User: The target is a DUF3168 domain-containing protein from Peptoniphilaceae.

Target sequence: MINFKPEIVKILKKVNNNVVESFPNNWSKFPILVYEEENNTPYTIAIEGECLTLLRYRIEIYSNSSTSEIKGKIDELMTVRGFTRSMSLDSNDLQGRRHSVMRYEGVIDLKDNKIYRA

Starting minibinder: SETEKKLDEMEKIVEKLIKGENPEEGYQEFFRINNDLFHEFIEEGISEKELRKLFRLGREFSRAYEDYMEKKDKSKLEEFLEKFRRYRQ

The predicted pose of the binder on its target:
Amino acid sequence: MINFKPEIVKILKKVNNNVVESFPNNWSKFPILVYEEENNTPYTIAIEGECLTLLRYRIEIYSNSSTSEIKGKIDELMTVRGFTRSMSLDSNDLQGRRHSVMRYEGVIDLKDNKIYRA
Amino acid sequence: SETEKKLDEMEKIVEKLIKGENPEEGYQEFFRINNDLFHEFIEEGISEKELRKLFRLGREFSRAYEDYMEKKDKSKLEEFLEKFRRYRQ
Repeated sequence: MINFKPEIVKILKKVNNNVVESFPNNWSKFPILVYEEENNTPYTIAIEGECLTLLRYRIEIYSNSSTSEIKGKIDELMTVRGFTRSMSLDSNDLQGRRHSVMRYEGVIDLKDNKIYRA
Repeated sequence: SETEKKLDEMEKIVEKLIKGENPEEGYQEFFRINNDLFHEFIEEGISEKELRKLFRLGREFSRAYEDYMEKKDKSKLEEFLEKFRRYRQ
């Protein structure tokens, strides 16, 4: 099973240093970039074994201001890596704090380290 | 309580989604209330264990909503509603 999380962290830290896995422990510093691996499974058939792996990542942004620029930077970097965005949603709380969610999917070929559309 | 009122609203939103009512508005409202409640829990000093439960509920809702919107399959929303009700117990 491939461990792709370090590469996700590297991508996100090009956008903001406040990167956490799954659940933030500190809510006093914004923005916060949250990632979670939602799928890491063999994509295709037993013939190739696990050389093709389906990856799905959820990326969330918590901010006191607009998330549009952060979303754009993350999307550019994830798209360049080969991921396809499968969902993008925005919401606010009643205090005006912004929350964005994006999901990225791709199939990594372990032989060439390239990510393809699933 | 205010928390229970928010949970009531969230549950009603999911019930309406299952009936096919206002899917995009329902998603936005559910997440807005969930996010409000999450930040209120942080301000009140609620345990990390409880914060994690609420955070996971939001993610499970999003997954169920995506299946519904992509596949027109309401079964994941129905499963989510059962999980949400158990969370409230």

All structures and binding effects here are predictions rather than measurements, and may be mistaken.

What does p.Tyr27Trp + p.Glu66Arg do to the binder?

Reply: It is predicted to destabilize the complex. Binder Tyr27 originally rests on target Leu89, and Glu66 pairs with target Arg103. The mutant cannot be placed reliably, so repulsion between the two arginines is only a possible cause.

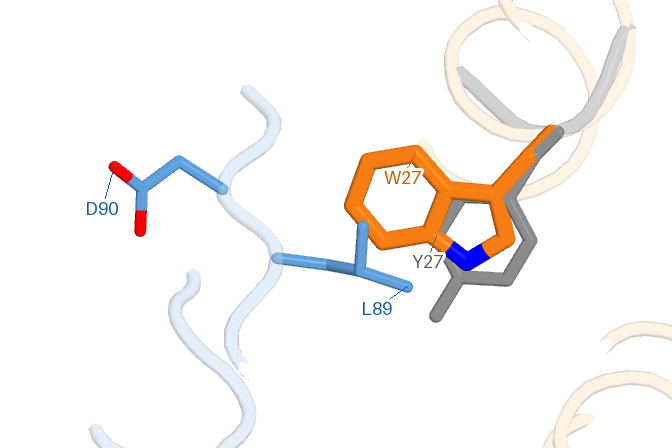
Substitution p.Tyr27Trp is overlaid on the earlier pose near target Leu89 and Asp90, with the old side chain gray, the new orange and target residues blue. The close-ups each come from a single predicted structure, whose polar contacts are dashed; the description keeps to bonds found in a majority of the models.

User: What about p.Leu51Ile?

Reply: Predicted binding is about the same, so the starting design stays. Leucine grazes target Phe23, whereas isoleucine sits against target Trp27. Binder Gln28 also loses its hydrogen bond to the target backbone, perhaps offsetting any gain.

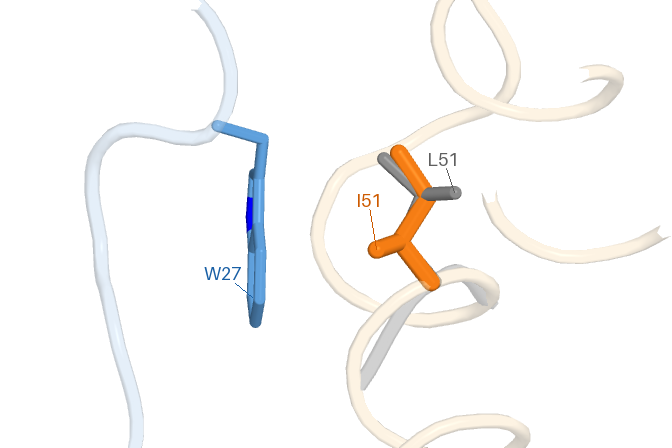
Substitution p.Leu51Ile appears beside target Trp27, with the old binder overlaid on the new pose.

User: And p.Phe38Leu + p.Phe55Tyr?

Reply: The modelled interface holds level, and neither substitution is kept. Binder Tyr55 retains phenylalanine's packing and adds hydrogen bonds to target Glu60 and the Ser22 backbone. The smaller Leu38 gives up most contact with target Phe23 and Trp27, so the effects may cancel.

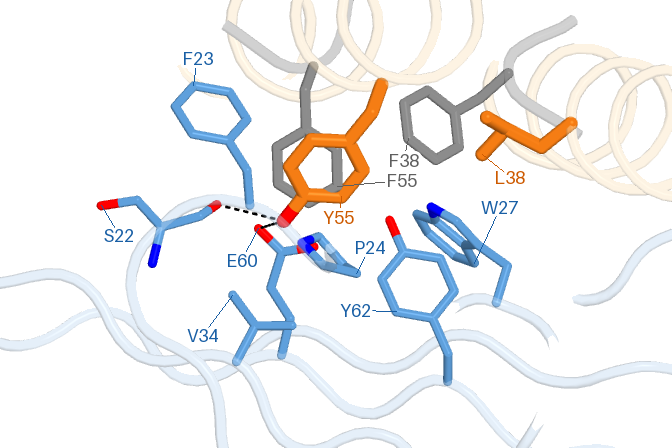
Target Ser22, Phe23, Trp27 and Glu60 surround p.Phe38Leu + p.Phe55Tyr.

User: How does p.Phe31Asn fare?

Reply: Predicted binding is weaker. Binder Phe31 lies against target Ser91 and His99, and a small polar amide probably cannot replace that broad ring. The mutant's own placement is uncertain.

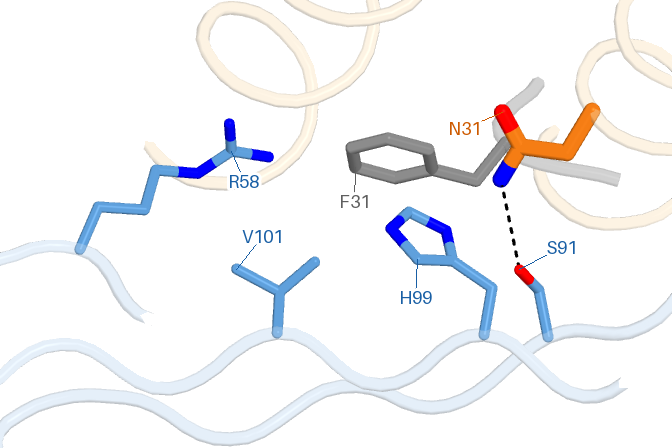
Substitution p.Phe31Asn is shown with target Ser91 and His99.

User: What happens with p.Tyr27Val + p.Ser62Trp?

Reply: The modelled interface deteriorates, leaving no dependable binding arrangement. Valine may fall short of target Leu89, while tryptophan may crowd the spot where binder Ser62 hydrogen-bonds to target Arg58.

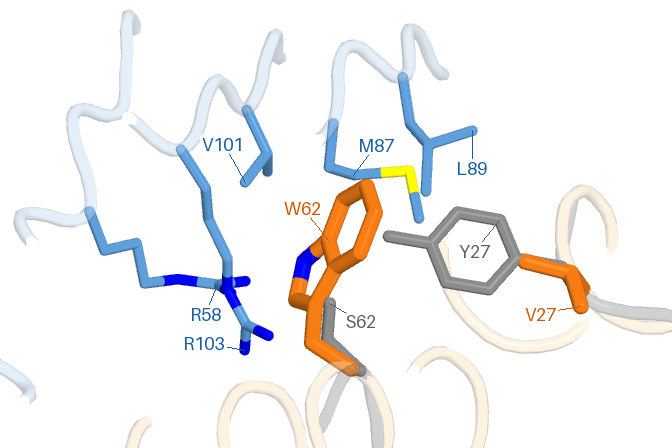
Overlaid on the earlier pose, p.Tyr27Val + p.Ser62Trp appears with target Arg58 and Leu89.

User: And p.Phe38Tyr + p.Ile42Arg + p.Phe55Trp?

Reply: This mutant is predicted to destabilize the complex. All three original binder residues touch target Trp27. Extra bulk and charge may suit that hydrophobic patch poorly, but the new contacts cannot be established.

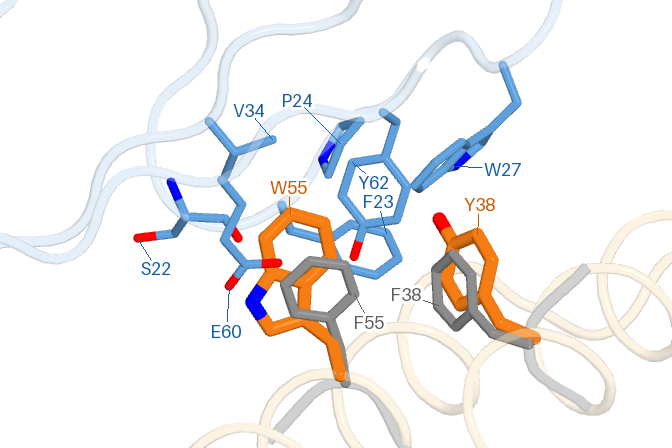
Substitutions p.Phe38Tyr + p.Phe55Trp are overlaid on the earlier pose near target Phe23, Trp27 and Tyr62.

User: What about p.Tyr27Glu + p.Glu70Met?

Reply: Weaker binding is predicted, with no clear docking position. Binder Glu70 only brushes target Ser86, so losing the ring against target Leu89 seems the likelier cause, though it is not isolated.

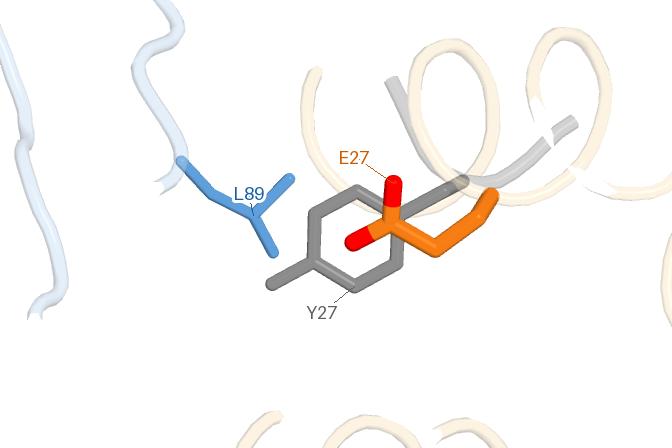
Target Leu89 is drawn beside p.Tyr27Glu.

User: What does p.Ser62Lys + p.Glu66Trp do?

Reply: The modelled interface deteriorates. Lysine puts a positive charge where serine bonds to target Arg58, and tryptophan removes the acidic partner of target Arg103. Both plausibly disagree with this basic patch, although the mutant's geometry is unresolved.

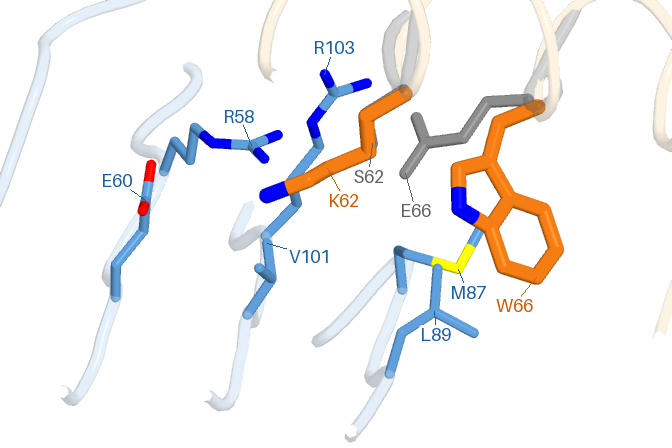
Overlaid on the earlier pose, p.Ser62Lys + p.Glu66Trp appears with target Arg58, Met87 and Arg103.

User: And p.Asp36Gly?

Reply: Predicted binding is stronger, making this the best design so far. Binder Asp36 touches target Asp93 and Leu94 and hydrogen-bonds to the latter's backbone, whereas glycine only skims target Asp93 and Arg97. Relieving repulsion between the two aspartates probably outweighs the lost contacts.

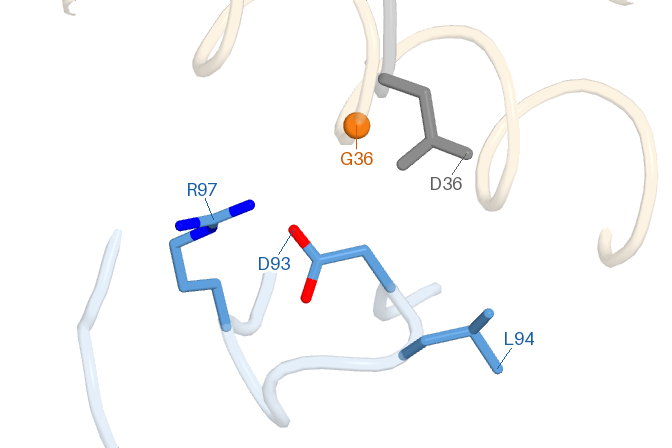
Target Asp93, Leu94 and Arg97 are shown around p.Asp36Gly.

User: On that background, what about p.His39Phe + p.Arg63Lys?

Reply: The pair is predicted to stabilize the complex and is carried forward. Binder Phe39 loses histidine's hydrogen bond to target Arg97 but still lies against it, and reaches target Trp27 and Phe30. Lys63 preserves the salt bridges to target Glu36 and Glu38, and binder Arg52 gains a hydrogen bond to target Asn25. Either aromatic packing or less repulsion between position 63 and target Arg58 could contribute.

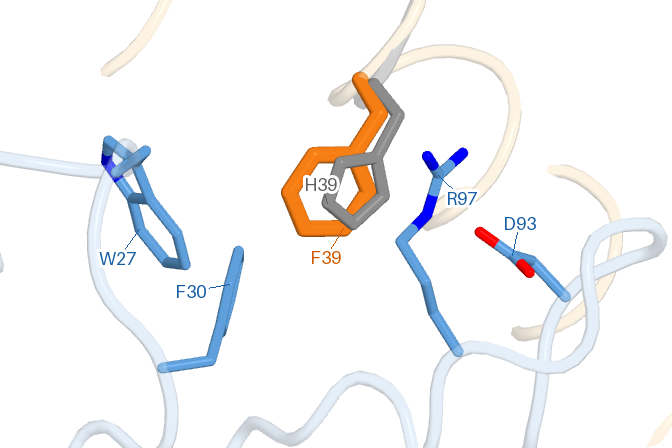
Substitution p.His39Phe appears with target Trp27, Phe30 and Arg97.

User: How does p.Arg59Ile + p.Glu66Arg + p.Glu70Gln fare?

Reply: Predicted binding is far weaker. In the best design so far, binder Arg59 pairs with target Glu36 and Glu60, Glu66 with target Arg58 and Arg103, and Glu70 with target Arg103. The mutant has no trustworthy pose, probably because these matching charges are removed or reversed.

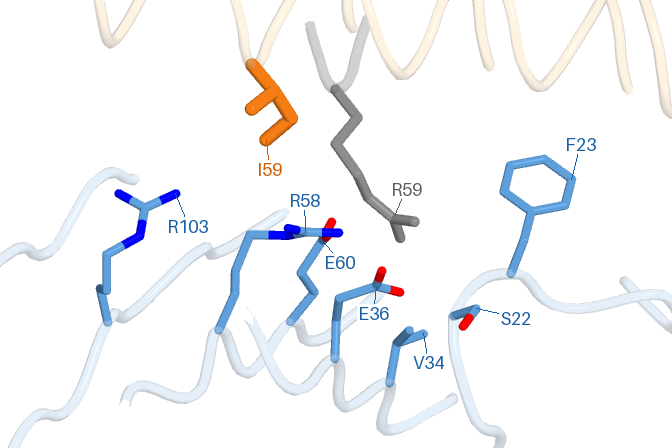
Target Ser22, Glu36 and Glu60 surround p.Arg59Ile.

User: What about p.Ser62Gln?

Reply: The modelled interface deteriorates sharply. Both side chains hydrogen-bond to target Arg58, so that contact does not explain it. The longer glutamine may shift the binder, since Phe39 loses target Trp27, Arg52 loses target Asn25, and Lys63 loses its salt bridge to target Glu38.

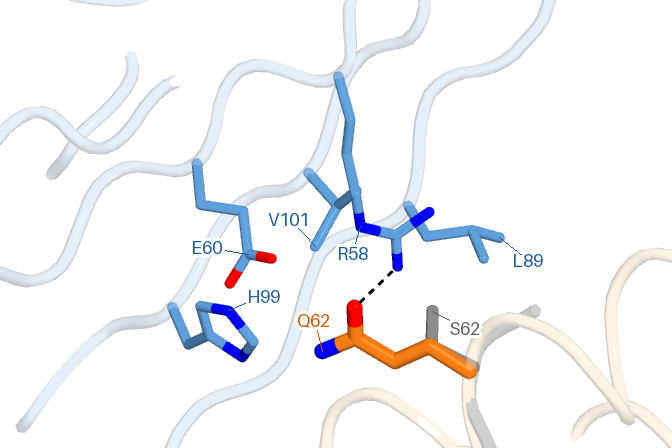
Substitution p.Ser62Gln is shown with target Arg58, Glu60 and Leu89.

User: And p.Gln28Gly?

Reply: It is predicted to destabilize the complex greatly. Binder Gln28 hydrogen-bonds to the backbone of target Asp90 and touches target Ser91. Glycine makes no lasting contact and may also loosen the helix.

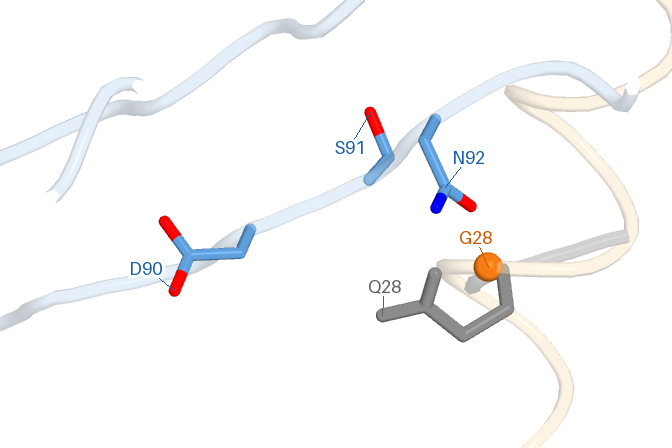
Target Asp90, Ser91 and Asn92 lie beside p.Gln28Gly.

User: What happens with p.Phe38Leu + p.Ser62Gln + p.Lys63Tyr?

Reply: Much weaker binding is predicted. Binder Leu38 still touches target Trp27, and Gln62 bonds to target Arg58, but Tyr63 trades salt bridges with target Glu36 and Glu38 for a hydrogen bond and packing with the latter. Binder Glu66 also loses contact with target Met87 and Leu89.

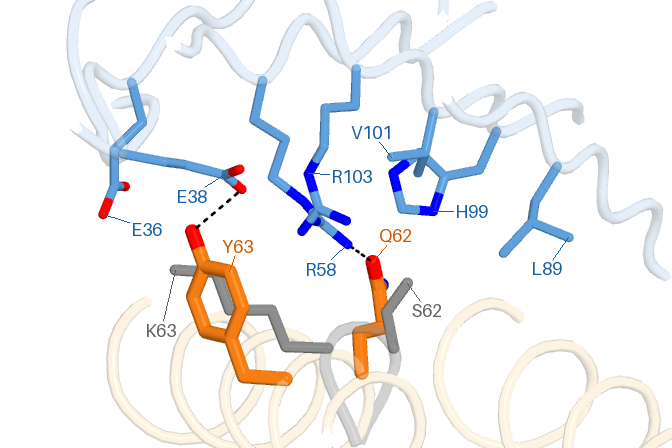
Substitutions p.Ser62Gln + p.Lys63Tyr appear with target Glu36, Glu38 and Arg58.

User: And p.Lys63Tyr alone?

Reply: The modelled interface again deteriorates severely. Tyrosine makes the same trade, and binder Glu70 loses its salt bridge to target Arg103. This suggests that a neutral hydrogen bond cannot replace a positive charge beside the target's glutamates.

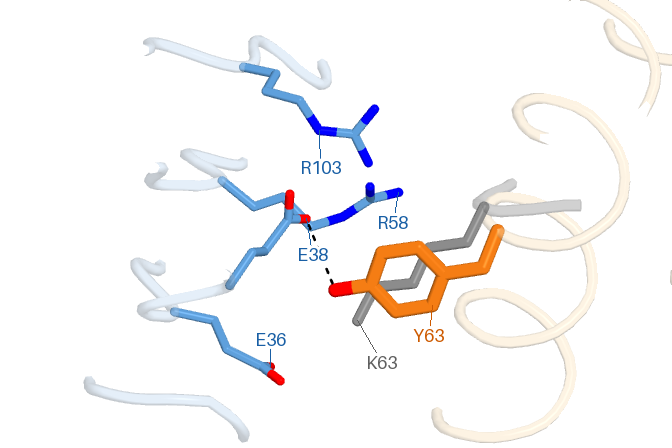
Target Glu36, Glu38, Arg58 and Arg103 surround p.Lys63Tyr.

User: What does p.Arg32Gln + p.Phe38Leu do?

Reply: The modelled interface improves, and both substitutions join the best design so far. Like their predecessors, binder Gln32 touches target Asp93 and Leu94, and Leu38 touches target Trp27. Binder Gln28 moves its hydrogen bond from the backbone of target Asp90 to that of Asn92. These contacts do not clearly explain the gain.

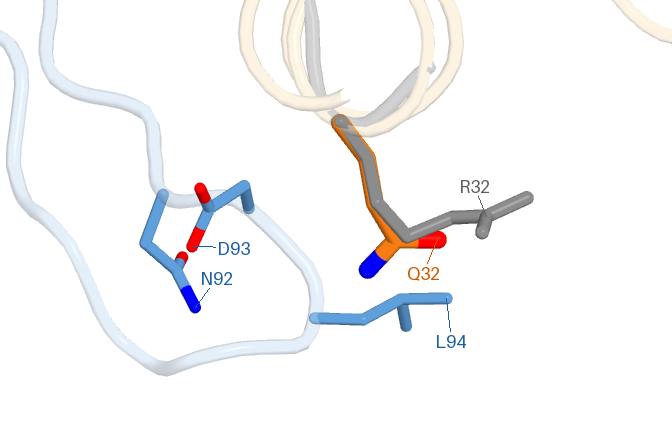
Substitution p.Arg32Gln is drawn with target Asn92, Asp93 and Leu94.

User: What about p.Phe31Met + p.Asn35Leu + p.Ser62Gln?

Reply: Predicted binding is stronger, and all three are kept. Binder Asn35 hydrogen-bonds to target His99, whereas Leu35 nestles among target Tyr62, Ser91, Asn92, Asp93 and His99. Met31 keeps target Ser91 but loses His99, and Gln62 maintains the bond to target Arg58. Leucine's wider packing is a plausible cause, but is not isolated. Given its earlier result alone, Gln62 may simply be tolerated here.

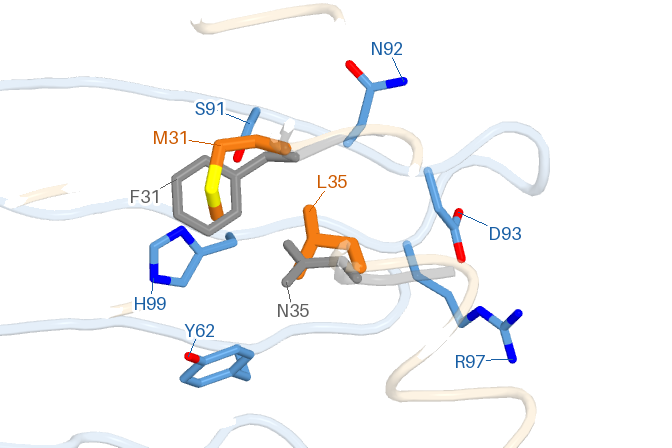
Target Tyr62, Ser91, Asp93 and His99 surround p.Phe31Met + p.Asn35Leu.

User: And p.Leu35His + p.Arg52Leu + p.Arg56Val?

Reply: This combination is predicted to destabilize the complex. Binder positions 52 and 56 still touch target Phe23, but His35 retains only target His99 from leucine's partners, and binder Glu43 loses its salt bridge to target Arg97. Poorer filling at position 35 may be responsible, though the removed arginines could matter too.

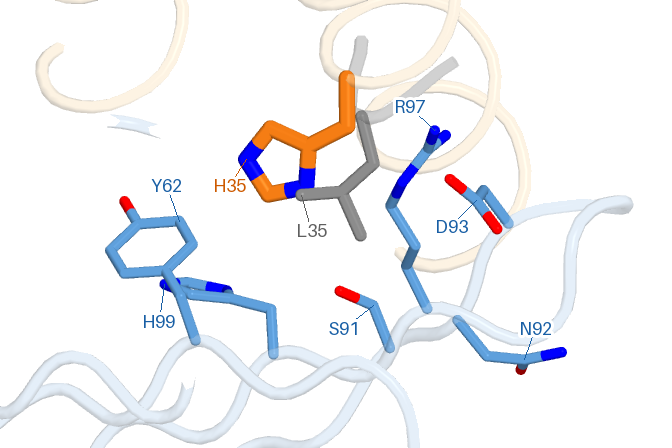
Substitution p.Leu35His appears with target Tyr62, Ser91 and His99.

User: How does p.Gln32Glu fare?

Reply: Predicted binding is essentially unchanged, so Gln32 stays. Both side chains rest on target Asp93 and Leu94, while binder Tyr27 and Gln28 gain contact with target Ser91. A negative charge seems tolerable at this position despite the nearby aspartate.

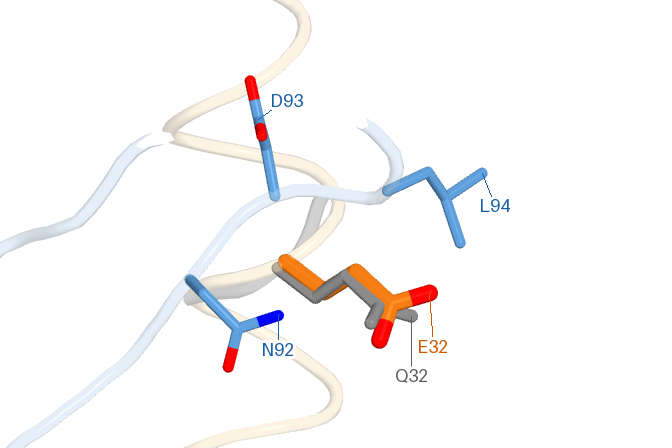
Target Asn92, Asp93 and Leu94 are shown beside p.Gln32Glu.

User: Which design is best overall, and what does this target want?

Reply: The best carries p.Phe31Met + p.Arg32Gln + p.Asn35Leu + p.Asp36Gly + p.Phe38Leu + p.His39Phe + p.Ser62Gln + p.Arg63Lys. Its predicted binding is far stronger than the starting design's, with a confidently modelled interface.

Final sequence: SETEKKLDEMEKIVEKLIKGENPEEGYQEFMQINLGLLFEFIEEGISEKELRKLFRLGREFQKAYEDYMEKKDKSKLEEFLEKFRRYRQ

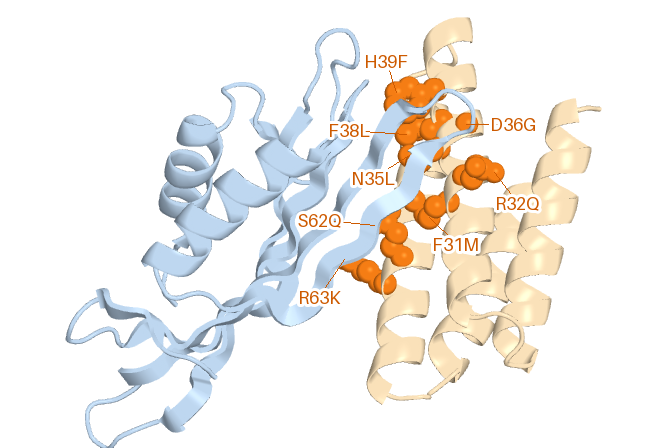
The final complex shows the target in pale blue, the binder in pale orange and the changed side chains as orange spheres.

The predictions favor hydrophobic packing alongside matched charges. On the binder's second helix, Leu35 fills the space by target Tyr62 and His99, Leu38 and Ile42 cover target Trp27, and Phe39 meets target Phe30 and Arg97. Tyr27 rests on target Leu89, and polar Gln28 bonds to the target backbone.

On the third helix, they favor an aromatic residue at 55 against target Phe23, Pro24, Trp27 and Tyr62. Positive side chains at 59 and 63 suit target Glu36, Glu38 and Glu60, while negative ones at 66 and 70 suit the patch formed by target Arg58 and Arg103.

They disfavor aspartate at binder position 36, glycine at 28, asparagine at 31 and loss of the third helix's salt bridges. Position 62 calls for caution: tryptophan and lysine appear only in mutants with weaker predicted binding, and glutamine is favored only in combination with Met31 and Leu35.